Researcher: The target is N-formylglutamate amidohydrolase, or possibly one domain of it, and the binder is a 64-residue minibinder.

Target sequence: MPGAKGEAAGSAGTAASGRQSALIGPGEPGPFRVLNPHGRARLLVVCDHASRRIPAALDDLGLDELALGRHIACDIGAGAVAELLSKRLDAPAVLAGYSRLVVDCNRGLDDPTSILAVSDGEFIPGNQGLSRDDKAERARQFFYPYHQAIRRRLESFERRNIVPAFVAVHSFTPIFKRVRRPWQIGILWDKDPRIPVPLLDKLQARGIAVGDNEPYSGKAPADHTVDHHAEGGGLPHVSIEIRQDLIDHPEGITRWAGILGDVLEEILADETLYRKFGETGDDS

Starting binder: MTAEEEFVKLQRKYLKENIKQLEELEKEFEKNPGDEKLENYVITFSEHIQEQIEALEKHEKELE

Modelled complex:
């Protein structure tokens, strides 16, 4: 019913026209982006930490521009790499529209670090003393819409009887707590070797310093998106971590997306990949 | 009491609340010692709380 209570249902200004968003105002981006929704590859690309954006209603969480530009707010360069991979491989992609500081889409909501009070020595003032209702509102506005967008992409594959590959893209700071991280790319995985093992082999063959579950491990339950959407459903999957100094500039983004695109294209050409883990002939 | 002292007092309150939450999480893990998710939450939240302590101590030292 167009026009029925349209003006009366909304309050004046941005909040009124954003009926699902006490936090996202009119004129602000939605909680997620879907790229290449009609992509033909049997692949979904996701990027949980693609954006540093804080909704205006949260007043930058009390952080200044320098803090928001740090790795605590987003995975620097990862969204751009995910976008290039989506285009290169002709795959749909789902990217989170807001900062992990608002609510971390890659942590379960029952994780006490789902909304951080401090990150890498920086107090996050807007995250102090949040009530259960405050946290629930962030989950409603950001966490659930993002994961539902992923679920909807996967349901599109299911309706076509396709078991897709699932690739999560992240980046990590080259120095963390004064420790230099030597890996250029980390490959995160637990039980399903079908993508991680050939990915490690092919990257190593190219002379890339690749970490096998370094600096972060897919065996830890802190990789919520992959665990929830891919591992639980037996989808071939991997989380990829790129060192940020390599992709904090346009030439690096292009180079490393190209390298990953070349290697993933080879791996994704294997017709036996696209079946649930544990079915006959599916181990690599 | 200065604004900085009020900030420290408030951060101490939030830290105490998080420590209590960690204690509750630890008790739940004790009831379920094979639960890897609970174990990870205890470890990561303990590390987070230590980070809060260190950040607060650094802030307090800068006030001196």
């Amino acid at each position: 019913m167009p026009g029925a209570k349209g003006e009366a249902a909304g309050s004046a200004g941005t909040a009124a026209s954003g009926r699902q968003s006490a936090l996202i105002g009119p004129g602000e981006p939605g909680p997620f982006r879907v790229l290449n929704p009609h992509g033909r590859a049997r692949l979904l690309v996701v990027c949980d930490h693609a954006s540093r954006r804080i909704p205006a209603a949260l007043d930058d969480l009390g952080l200044d521009e320098l803090a928001l530009g740090r790795h605590i707010a987003c995975d620097i360069g990862a969204g751009a790499v995910a976008e290039l991979l989506s285009k290169r491989l002709d795959a749909p992609a789902v990217l989170a529209g807001y900062s992990r500081l608002v609510v971390d889409c890659n942590r379960g909501l029952d994780d006490p670090t789902s909304i951080l009070a401090v990150s890498d020595g920086e107090f996050i003032p807007g995250n102090q003393g949040l009530s259960r209702d405050d946290k629930a509102e962030r989950a409603r506005q950001f966490f659930y819409p993002y994961h539902q967008a992923i679920r909807r992409r996967l349901e599109s594959f299911e309706r076509r009887n396709i078991v897709p590959a699932f690739v999560a893209v992240h980046s990590f700071t080259p120095i963390f707590k004064r420790v230099r991280r030597p890996w250029q790319i980390g490959i995160l995985w637990d039980k399903d070797p079908r993508i991680p093992v050939p990915l490690l082999d092919k990257l190593q063959a190219r002379g890339i310093a690749v970490g096998d579950n370094e600096p972060y491990s897919g065996k830890a339950p802190a990789d919520h998106t992959v665990d929830h959407h891919a591992e639980g459903g037996g989808l071939p999957h991997v989380s990829i971590e790129i060192r940020q100094d390599l992709i904090d500039h346009p030439e690096g983004i292009t180079r490393w997306a190209g390298i990953l695109g070349d290697v993933l294209e080879e791996i994704l050409a294997d017709e036996t990949l696209y079946r649930k883990f544990g079915e006959t002939g599916d181990d690599s | 009491m200065t604004a900085e002292e009020e900030f420290v007092k408030l951060q101490r309150k939030y830290l105490k609340e998080n420590i209590k939450q960690l204690e509750e999480l630890e008790k739940e893990f004790e009831k379920n010692p094979g639960d890897e998710k609970l174990e990870n939450y205890v470890i990561t939240f303990s590390e987070h709380i230590q980070e809060q302590i260190e950040a607060l101590e650094k802030h307090e030292k800068e006030l001196e």

What is the site like?

Modeller: It is almost all loop. One stretch of the target runs from Asp110 to Gly129, including Pro112, Val118 and Phe123, and another from Ala220 to Ala222. The binder faces it with two helices. All structures and binding effects here are predicted, not measured in a laboratory. Each variant is compared with the reference, the best design so far.

Researcher: The binder's Phe7, in helix 1, rests against the target's Phe123. What does Phe7Tyr do?

Modeller: Computed binding goes down, so the starting design remains the reference. Tyr7 only grazes Phe123. Its added hydroxyl may be awkward to accommodate, shifting the ring away.

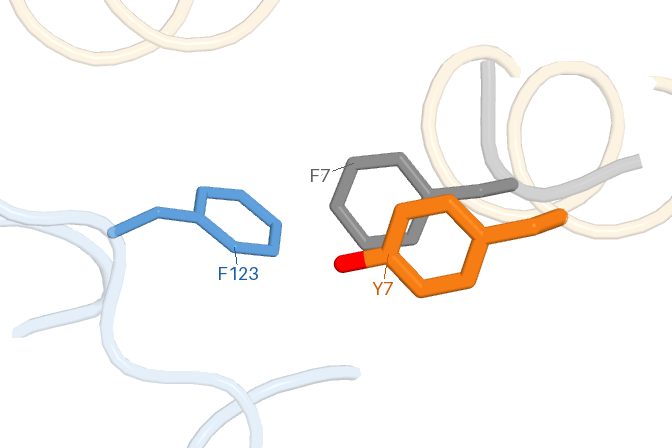
Phe7Tyr beside the target's Phe123, with the old side chain gray, the new one orange and target residues blue. Dashes in these pictures mark polar contacts in a single prediction; some don't hold up in repeat predictions, and the text doesn't count them.

Researcher: His59, in binder helix 2, has no consistent contact with the target. What about His59Glu?

Modeller: This is a better predicted binder and becomes the reference. Glu59 lies against the target's Phe123. The gain may come from that extra packing, since no salt bridge appears.

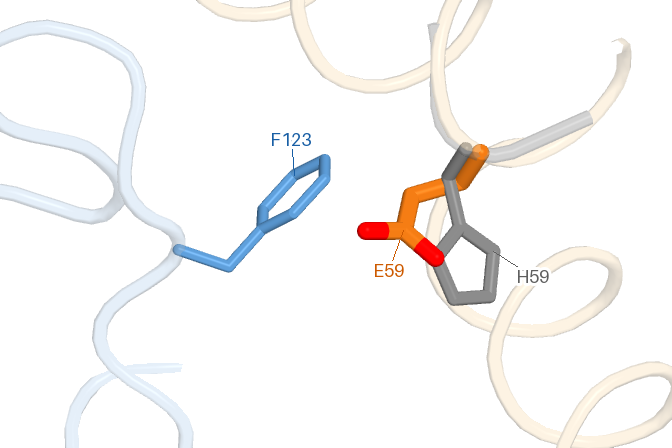
His59Glu with the target's Phe123.

Researcher: Phe45, in binder helix 2, sits on the target's Pro112. How does Phe45Met fare?

Modeller: Computed binding falls, and Phe45 stays. Methionine still touches Pro112, so the contacts alone don't explain it. A flat aromatic face may fit the proline ring better than a flexible chain does.

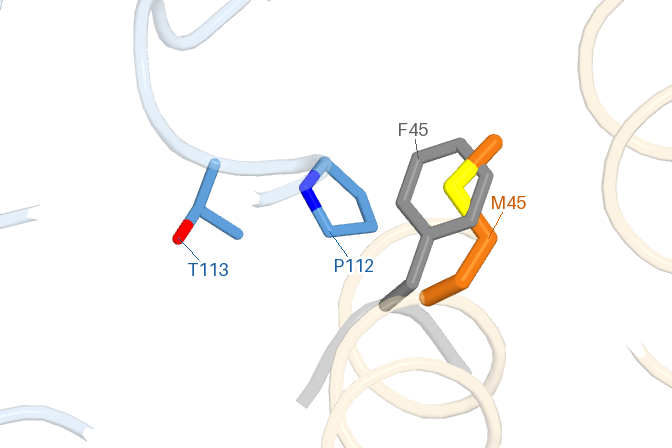
Phe45Met with the target's Pro112 and Thr113.

Researcher: Gln11, in binder helix 1, touches the target's Phe123 and Gln128. What happens with Gln11Phe?

Modeller: It is a far poorer predicted binder and is dropped. Phe11 keeps both partners, but the binder's Glu51 loses its packing against the target's Val118. The rigid ring may be too bulky here, disturbing how the binder sits.

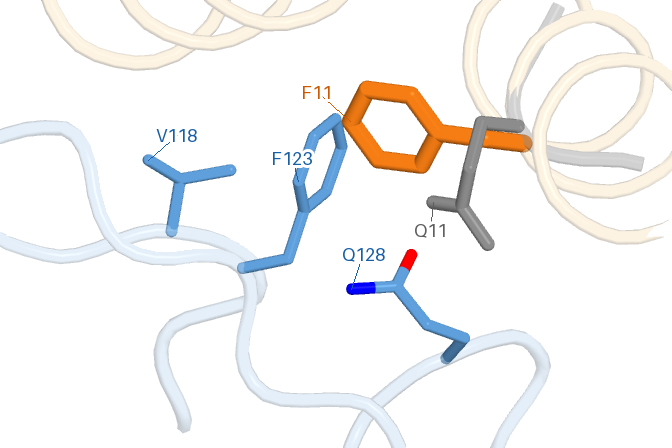
Gln11Phe with the target's Val118, Phe123 and Gln128.

Researcher: Tyr41, in binder helix 2, hydrogen-bonds to the target's Asp110 and lies across Asp110, Asp111 and Pro112. And Tyr41Phe?

Modeller: Computed binding is about the same, so the reference keeps tyrosine. Phe41 loses the hydrogen bond but covers all three residues, which suggests the ring matters more than the hydroxyl.

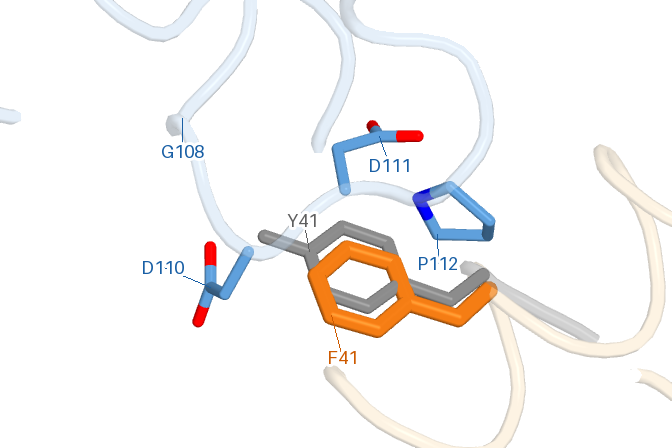
Tyr41Phe with the target's Gly108, Asp110, Asp111 and Pro112.

Researcher: What if that tyrosine, lying on the two aspartates and the proline, is changed by Tyr41Lys?

Modeller: Computed binding goes down sharply, and the edit is discarded. The variant has no reliably predicted placement on the target, so its contacts can't be read. A positive charge might seem to suit the aspartates, but it apparently cannot replace the ring's broad surface.

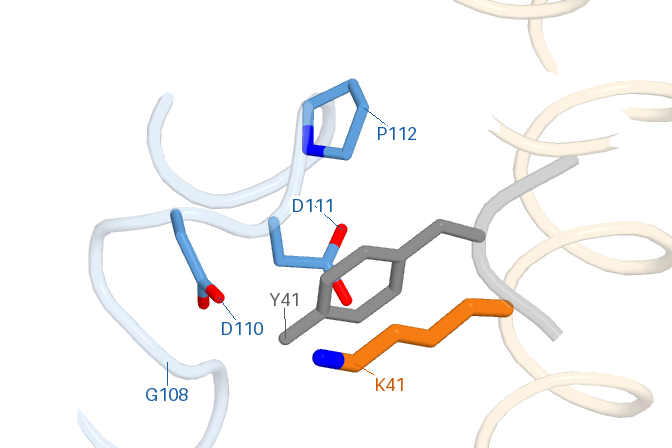
Tyr41Lys with the target's Gly108, Asp110, Asp111 and Pro112.

Researcher: Back to the binder's Phe45, on the target's Pro112. What does Phe45Ser give?

Modeller: A poorer predicted binder, leaving the reference unchanged. Serine still reaches Pro112, but is small and polar. As with methionine, touching the proline seems to be worth less than covering it with a ring.

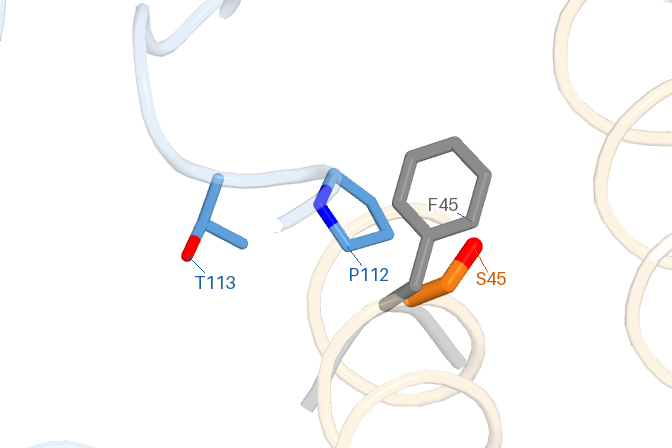
Phe45Ser with the target's Pro112 and Thr113.

Researcher: Glu51, in binder helix 2, contacts the target's Val118, Ser119 and Asp120 and hydrogen-bonds to the backbone of Asp120 and Gly121. It also sits near Asp120's negative charge. What about Glu51Lys?

Modeller: Computed binding goes down, so Glu51 is retained. Lysine merely brushes Val118 and makes neither hydrogen bond. A carboxylate can accept bonds from backbone NH groups, which lysine cannot, and that probably outweighs the repulsion from Asp120.

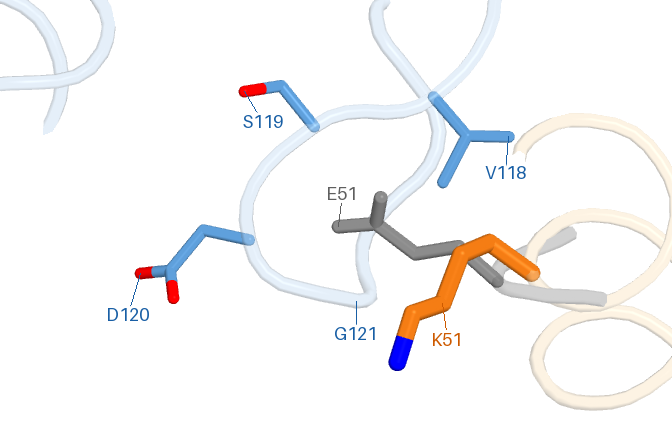
Glu51Lys with the target's Val118, Ser119, Asp120 and Gly121.

Researcher: Asn40, in binder helix 2, touches the target's Pro221. How does Asn40Tyr do?

Modeller: Computed binding goes up, and Tyr40 joins Glu59 in the new reference. It spans the target's Ala220, Pro221 and Ala222. A broad ring likely buries more of this small nonpolar patch than asparagine can.

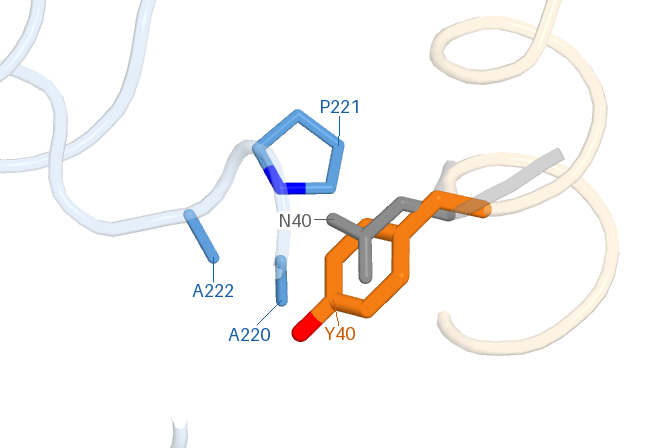
Asn40Tyr with the target's Ala220, Pro221 and Ala222.

Researcher: The binder's Gln11 still lies against the target's Phe123 and Gln128. What does Gln11Leu do?

Modeller: It makes a better predicted binder and is carried forward. Leu11 keeps both partners, although the binder's Phe7 no longer touches Phe123. Leucine plausibly gives Phe123 a more hydrophobic neighbour than glutamine, without phenylalanine's bulk.

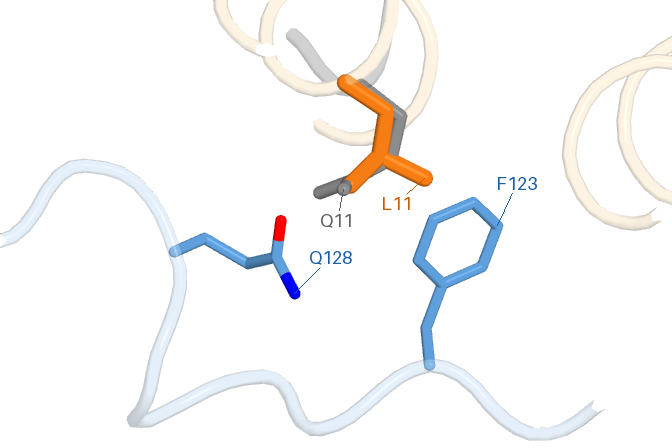
Gln11Leu with the target's Phe123 and Gln128.

Researcher: In this reference, the binder's Tyr41 still bonds to the target's Asp110 and covers Asp110, Asp111 and Pro112. What does Tyr41Phe do now?

Modeller: Computed binding again hardly changes, and tyrosine stays. The ring keeps its three partners, so the hydrogen bond looks dispensable in this setting too.

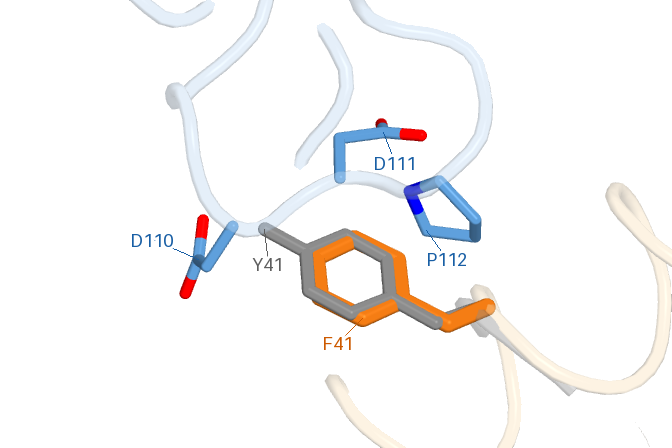
Tyr41Phe with the target's Asp110, Asp111 and Pro112.

Researcher: Lys27, in binder helix 1, makes no lasting contact with the target. And Lys27Arg?

Modeller: Computed binding holds roughly level, and the edit is not adopted. Arginine doesn't engage the target either, so exchanging one positive side chain for another here probably leaves the interface alone.

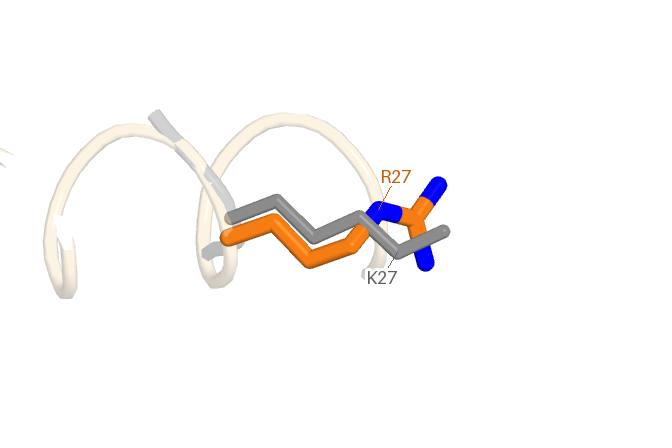
Lys27Arg, with no target residue near enough to be drawn.

Researcher: The binder's Tyr40 covers the target's Ala220, Pro221 and Ala222. What happens with Tyr40Ile?

Modeller: The variant is a poorer predicted binder, so Tyr40 remains. Isoleucine reaches only Pro221, as asparagine did. Being hydrophobic seems insufficient without the reach to cover the flanking alanines.

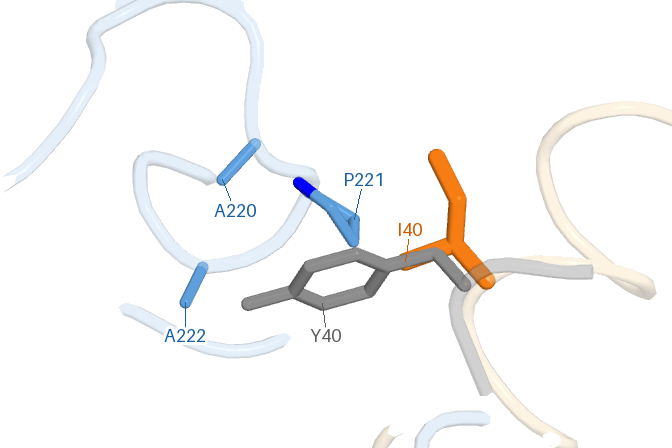
Tyr40Ile with the target's Ala220, Pro221 and Ala222.

Researcher: The binder's Glu59 rests on the target's Phe123. What about Glu59His, which restores the original residue?

Modeller: Computed binding is essentially unchanged, and the reference keeps Glu59. Histidine now touches Phe123 too, which it did not do steadily in the starting design. The contact may therefore matter more than the charge, and an edit's value can depend on the rest of the binder.

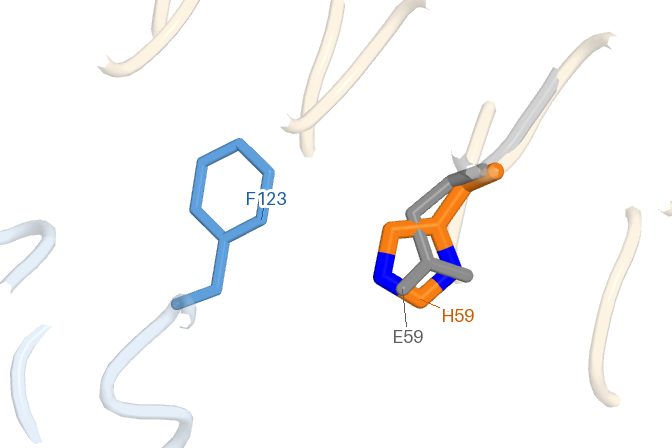
Glu59His with the target's Phe123.

Researcher: Take the binder's Tyr41, with its bond to the target's Asp110 and its packing from Asp110 to Pro112. How does Tyr41Leu fare?

Modeller: Computed binding drops, and tyrosine is kept. Leucine touches Asp111 and Pro112 but loses Asp110 entirely, while the binder's Tyr40 loses the target's Ala220. Since phenylalanine is tolerated, the missing ring is a likelier cause than the missing hydrogen bond.

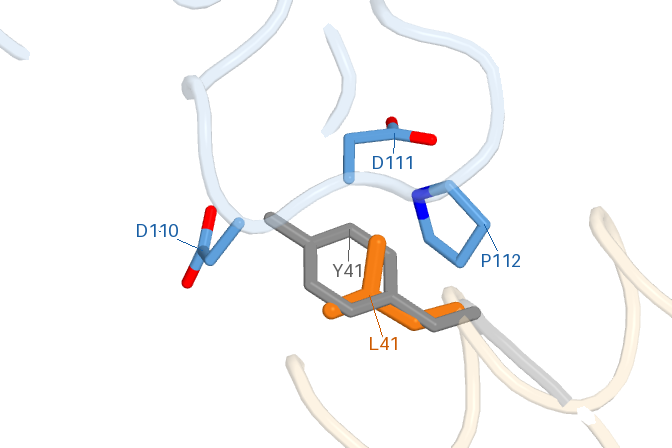
Tyr41Leu with the target's Asp110, Asp111 and Pro112.

Researcher: And Glu59Gly, where the binder's glutamate lies against the target's Phe123?

Modeller: That is a poorer predicted binder and is set aside. Gly59 has no stable target contact, and the binder's Phe7 loses its contact with the target's Pro125. Glycine offers no side chain for Phe123 and may also loosen the helix.

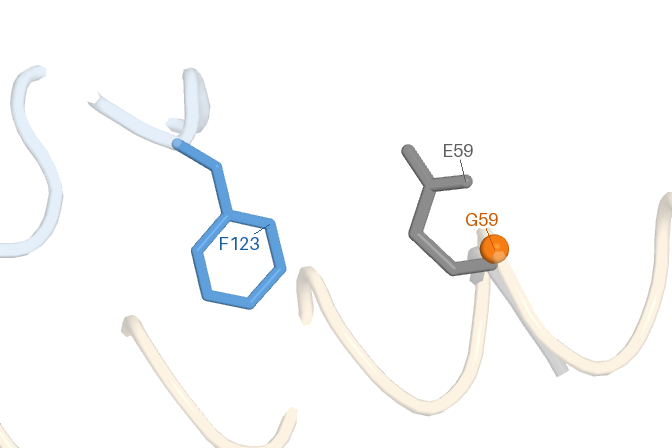
Glu59Gly with the target's Phe123.

Researcher: Which design is best overall?

Modeller: The one carrying Gln11Leu, Asn40Tyr and His59Glu. It is a far better predicted binder than the starting design, and its interface is modelled with confidence.

Final binder: MTAEEEFVKLLRKYLKENIKQLEELEKEFEKNPGDEKLEYYVITFSEHIQEQIEALEKEEKELE

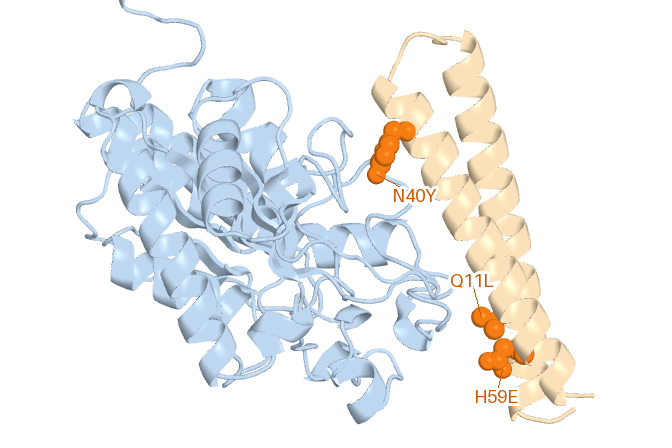
The whole final complex, with the target pale blue, the binder pale orange and side chains that differ from the start as orange spheres.

Researcher: What does this target want from a binder?

Modeller: The predictions favor aromatic rings over its proline-containing loops: binder Tyr40 across Ala220 to Ala222, tyrosine or phenylalanine at 41 over Asp110 to Pro112, and Phe45 on Pro112. Around the target's Phe123, they favor leucine at binder position 11 and a side chain that reaches the ring from 59, either glutamate or histidine in the final setting. They also favor keeping Phe7, which ends up on the target's Pro125, and Glu51, which bonds to the backbone of Asp120 and Gly121.

Other binder residues contribute contacts, though no variant probes them. Tyr14 meets Gln128 and Gly129, Lys37 forms a salt bridge with Asp110, and His48 lies along Thr113 and Leu116 to Val118, bonding to Ala117's backbone. Gln52 touches Val118, while Ala55 and Leu56 flank Phe123.

The predictions argue against giving up the rings at 40, 41 or 45, and against phenylalanine at 11, tyrosine at 7 or glycine at 59. They also disfavor lysine at 41 or 51, however inviting the nearby aspartates look.